The target is general stress protein 26 from Alphaproteobacteria, possibly a single domain of it.

Target sequence: MTLYGNLSQEEAVDKVWELVDAIGVCMLVTWDGERQRSRPVAARPNRERHAIYFLTDEASAKKDQIHRFPLVSLNFADHHGNNYLAVSGRADVSDDRVMIREIFSVNDRAWWASPEDPAIRLITFQPEEAEIWGGLGRLRAVVALLRAAISGANPRLGDSRKVSGL

Starting nanobody, numbered sequentially along the chain: QVQLQESGGGLVQPGGSLRLSCAASGSISSIILMGWYRQPPGKQREWVATIFSVGLTWYADSVKGRFAISRDNAKNTVYLQMNDLKPEDTAVYYCNAWMKNAQSWGQGTQVTVSS

All structures and outcomes here come from computation, not from experiment.

What happens when the binder takes two mutations, S to T at position 53 in CDR2 and W to M at position 98 in CDR3? S53 grazes target H79, while W98 lies against target V25, P40, V41 and A42.

The pair is predicted to be advantageous and becomes the incumbent, the best design so far. T53 packs against H79, and M98 keeps the tryptophan's partners except P40. Threonine's extra methyl may fill a gap, and flexible methionine may suit the nonpolar patch, but the trial cannot separate them.

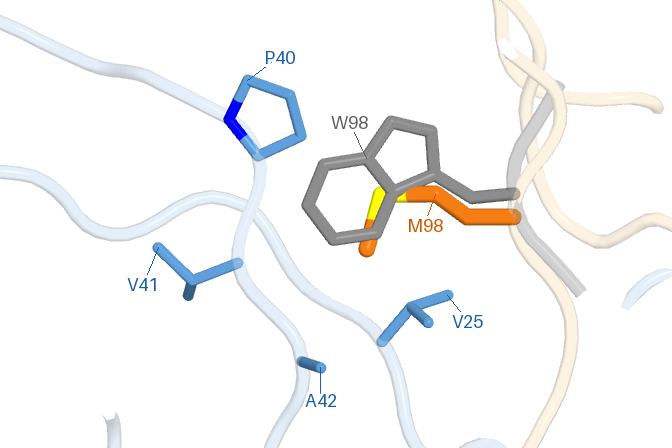
W to M at position 98 beside target V25, P40, V41 and A42, with the old side chain gray, the new one orange and target residues blue. Only one of the repeated predictions is pictured each time, with dashes for its possible hydrogen bonds; the discussion ignores those that don't recur across predictions.

How does the incumbent respond to L to F at position 33 in CDR1, with A to V at position 102? L33 rests on target V25 and P40, and A102 brushes target N107.

This variant is expected to be a far weaker binder and is dropped. It has no reliable pose from which to read contacts. Both side chains grow, so crowding at either site is plausible.

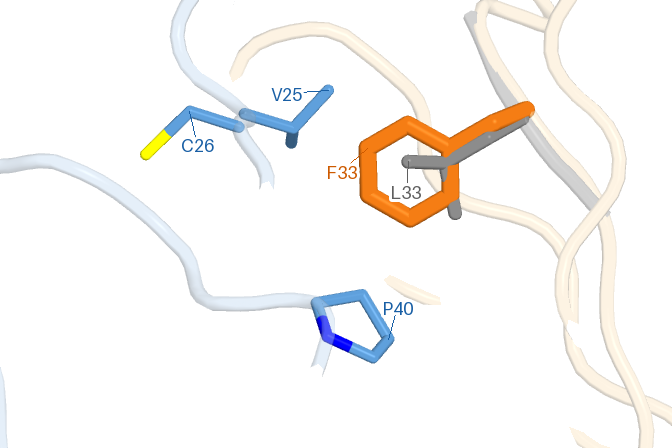
L to F at position 33, overlaid on the earlier pose near target V25, C26 and P40.

What about M to I at position 99 and N to E at position 101? Binder M99 only skims target V25, while N101 forms a backbone hydrogen bond with target N107.

The mutations are predicted to be very damaging, and the incumbent stays. No convincing complex emerges. Isoleucine's branching or glutamate's charge might disturb the CDR3 loop that presents this bond.

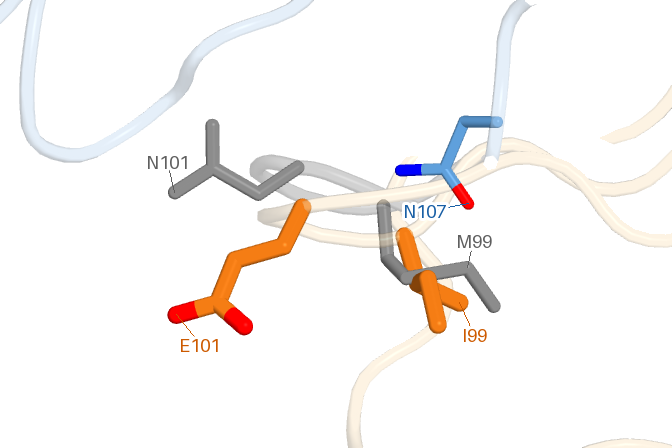
M to I at position 99 and N to E at position 101, overlaid on the earlier pose near target N107.

What follows from L to M at position 33 and T to H at position 53? Binder L33 touches target V25 and P40, and T53 leans on target H79.

Together they are predicted to stabilize the complex, and both are carried forward. M33 keeps V25 and trades P40 for C26, while H53 adds a hydrogen bond to its packing on H79. Binder I32 also reaches target D78, and binder Q103 gains a backbone hydrogen bond with target N107. Methionine may adapt where a rigid ring could not, and histidine offers polar ring atoms, though neither earns the credit alone.

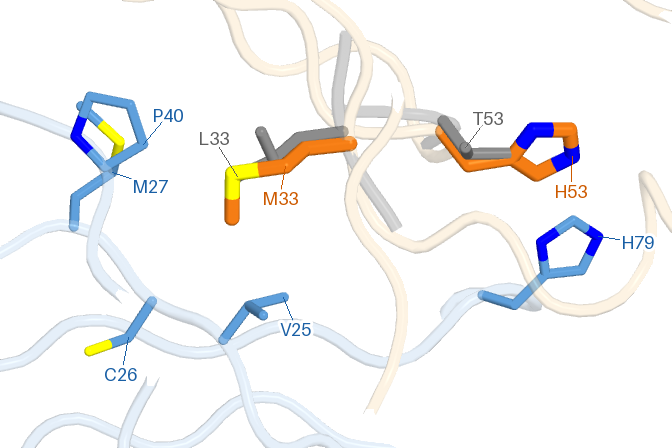
L to M at position 33 and T to H at position 53, with target V25, C26, P40 and H79.

What is the effect of I to P at position 32 and T to V at position 50? Binder I32 nestles among target I23, V25, D78 and H79, and T50 contacts target M27.

These are expected to hurt badly and are discarded. V50 adds P40, but P32 loses I23 and D78, and binder S29, I31 and H53 all lose their hydrogen bonds with H79. Proline restricts the backbone and may reshape CDR1, although valine could contribute too.

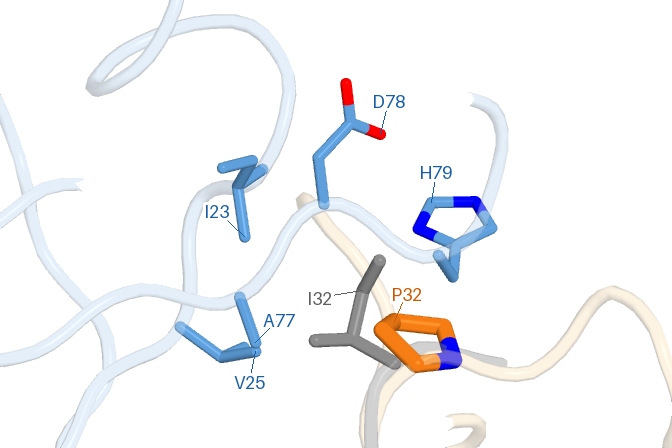
I to P at position 32, with target I23, V25, D78 and H79.

How do F to L at position 52 and K to L at position 100 fare? Binder F52 covers target M27 and A77. K100 packs on target D21 and A22, forming a salt bridge and a hydrogen bond with D21.

A much weaker binder is expected, with no dependable pose, so the incumbent holds. Leucine cannot replace lysine's charge, and it offers less flat surface than phenylalanine. Either loss could matter.

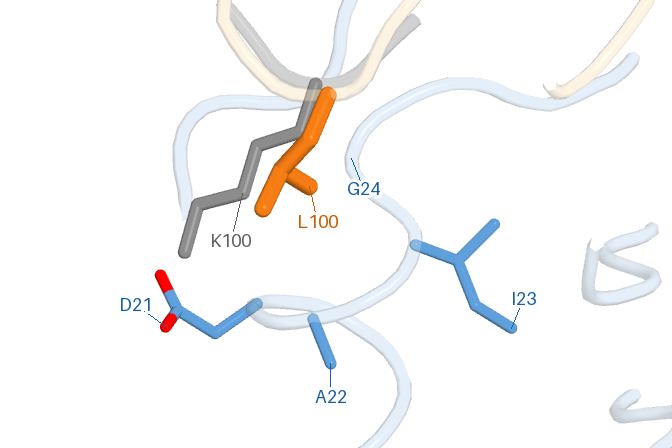
K to L at position 100, overlaid on the earlier pose near target D21 and A22.

What if the binder takes I to G at position 32 and Q to I at position 103? I32 meets target I23, V25, D78 and H79, while Q103 lies against target N107 and shares a backbone hydrogen bond with it.

The pair is predicted to destabilize the complex severely and is rejected. The binder has no clear placement. Glycine probably empties a well-filled site, and isoleucine sets a nonpolar group beside a polar amide.

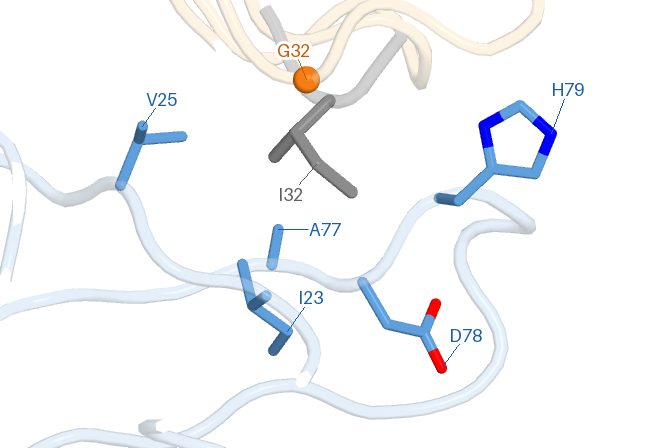
I to G at position 32, with target I23, V25, D78 and H79.

What does V to A at position 54 do by itself? Binder V54, in CDR2, sits against target Y84.

It is predicted to be highly damaging and is not kept. The model finds no trustworthy pose. With only one mutation the cause is clear, and the likely explanation is that alanine is too short to cover the tyrosine ring.

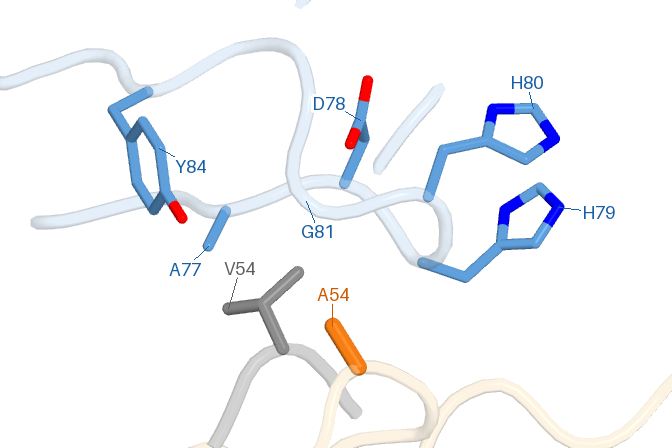
V to A at position 54, with target G81 and Y84.

And V to Q at position 54, with A to Q at position 102? Binder V54 contacts target Y84, and A102 is at the fringe of target N107.

This too is expected to hurt greatly, leaving the pose uncertain and the incumbent unchanged. Position 54 may need a compact nonpolar group, which would fit both alanine and glutamine faring poorly. Position 102 has also grown again, however, and could share the blame.

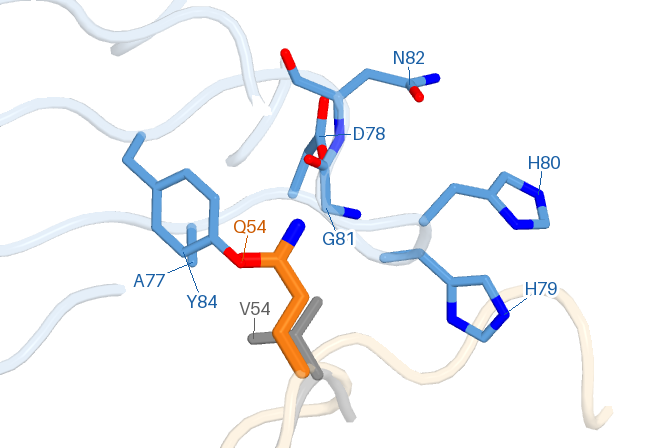
V to Q at position 54, overlaid on the earlier pose near target G81 and Y84.

What comes of S to D at position 30 and I to E at position 32? Binder S30 lightly touches target H79, and I32 fills the space by target I23, V25, D78 and H79.

The prediction is a strongly destabilized complex, without a credible pose, and neither mutation survives. The added negative charges may be repelled by D78. Like proline and glycine, glutamate also gives up isoleucine's nonpolar bulk.

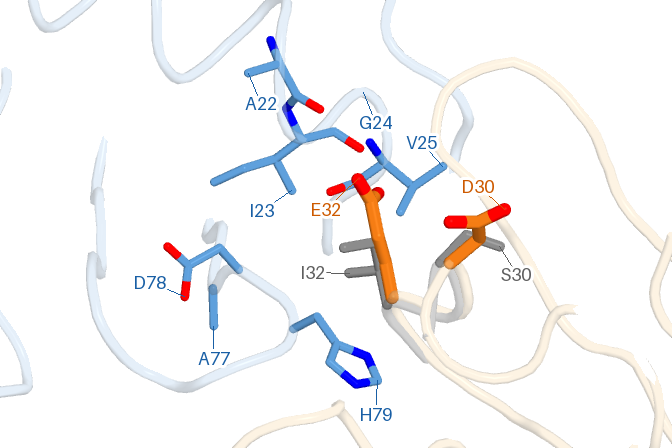
S to D at position 30 and I to E at position 32, overlaid on the earlier pose near target V25, D78 and H79.

How does the binder take F to Y at position 52 and M to V at position 98? F52 packs against target M27 and A77, and M98 against target V25, V41 and A42.

The variant is expected to bind far more weakly and is set aside. Its placement is unresolved. Tyrosine's hydroxyl may find no partner, or valine may lack the reach that tryptophan and methionine share.

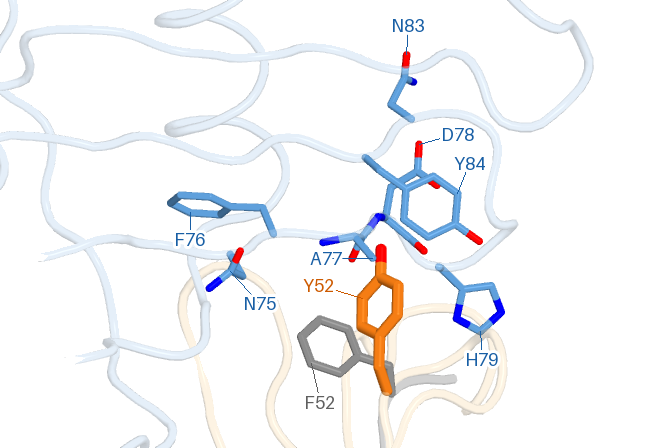
F to Y at position 52, overlaid on the earlier pose near target F76 and A77.

What results from S to Y at position 29 and Q to L at position 103? Binder S29 has a backbone hydrogen bond with target H79, and Q103 has one with target N107, which it also packs against.

Heavy damage is predicted, so the incumbent remains. No firm pose is found. Tyrosine may be too bulky for its place in CDR1, or position 103 may favor a polar residue, but neither idea is tested alone.

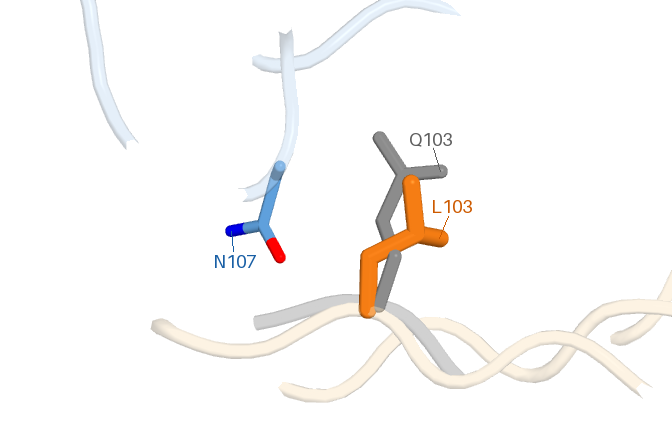
Q to L at position 103, overlaid on the earlier pose near target N107.

What does S to N at position 29 do alone? The serine's link to the target is its backbone hydrogen bond with H79.

The mutation is expected to help, and this design becomes the incumbent. N29 makes the same bond, so the contacts do not explain the gain.

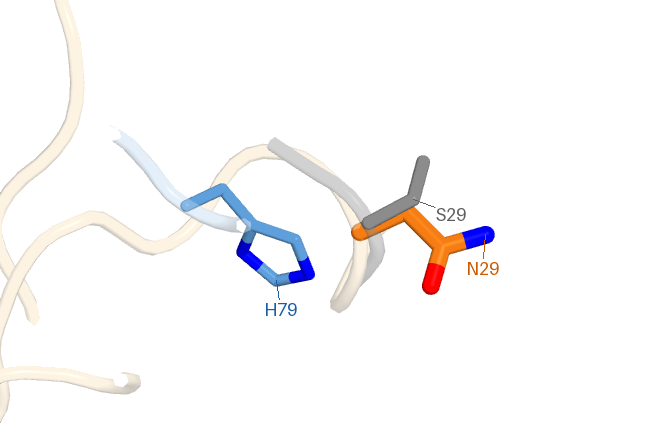
S to N at position 29, with target H79.

What happens with N to S at position 29 plus W to Y at position 58? Binder N29 hydrogen-bonds through the backbone with target H79, and W58 spans target M27, S38 and N75.

The combination is predicted to destabilize the complex greatly and is discarded. Y58 retains only M27, and S29 merely brushes target H79 and H80. Binder I31 loses its backbone hydrogen bond with H79, and binder I32 loses D78 and H79. Since serine supported a well-seated CDR1 earlier, the smaller ring at position 58 is the likelier main cause.

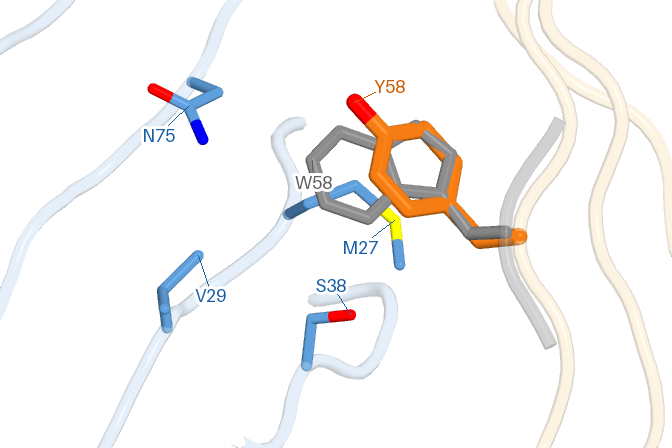
W to Y at position 58, with target M27, S38 and N75.

How does V to A at position 54 fare now that the binder carries N29? Here V54 touches target G81 as well as Y84.

Again a far weaker binder is expected, with no reliable pose, and valine stays. The repeat supports the inference that its methyl groups supply important packing.

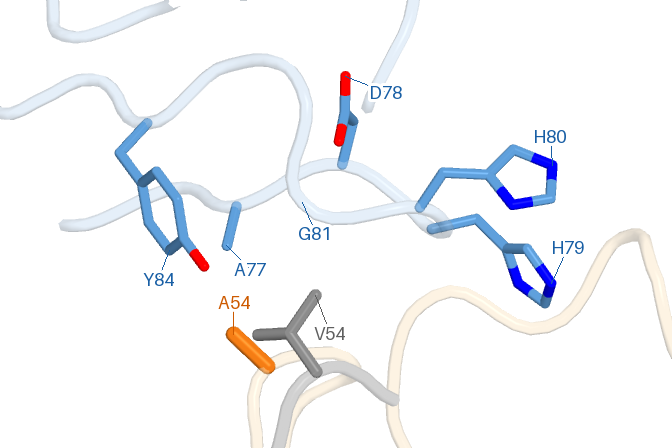
V to A at position 54, overlaid on the earlier pose near target G81 and Y84.

The best design overall carries N29, M33, H53 and M98. It has a confidently modelled interface and is predicted to be a much stronger binder than the starting nanobody.

Final sequence: QVQLQESGGGLVQPGGSLRLSCAASGSINSIIMMGWYRQPPGKQREWVATIFHVGLTWYADSVKGRFAISRDNAKNTVYLQMNDLKPEDTAVYYCNAMMKNAQSWGQGTQVTVSS

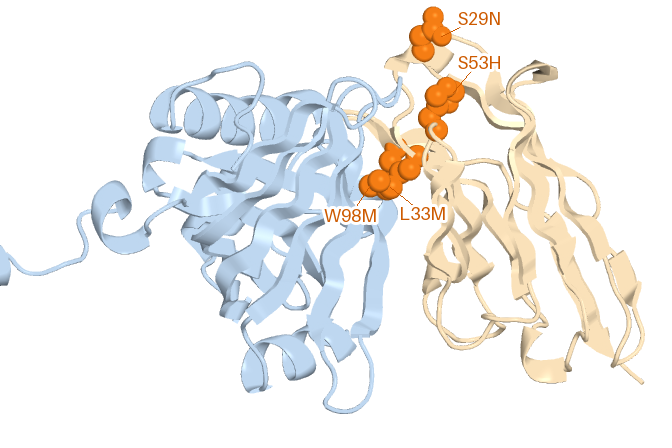
The final complex, with the target pale blue, the binder pale orange and side chains that differ from the start as orange spheres.

For this target, the predictions favor nonpolar coverage of the strand surface around V25, M27 and P40. The binder supplies it with branched I32, flexible M33 and M98, and aromatic W47, F52 and W58. Binder V54 and L56 cover target Y84, while framework Y37, R45 and W105 meet target W111.

Polar contacts surround this core. Target H79 makes backbone hydrogen bonds with binder N29 and I31 and also bonds with binder H53. Binder K100 pairs with target D21, binder D61 with target R35 and R37, and binder N101 hydrogen-bonds through the backbone with target N107.

The clearest thing to avoid is shrinking binder position 54. With less certainty, because the mutations came in pairs, the predictions also disfavor replacing I32, F52 or W58, removing the charge at position 100, enlarging position 102, placing rings at 29 or 33, and making position 103 nonpolar.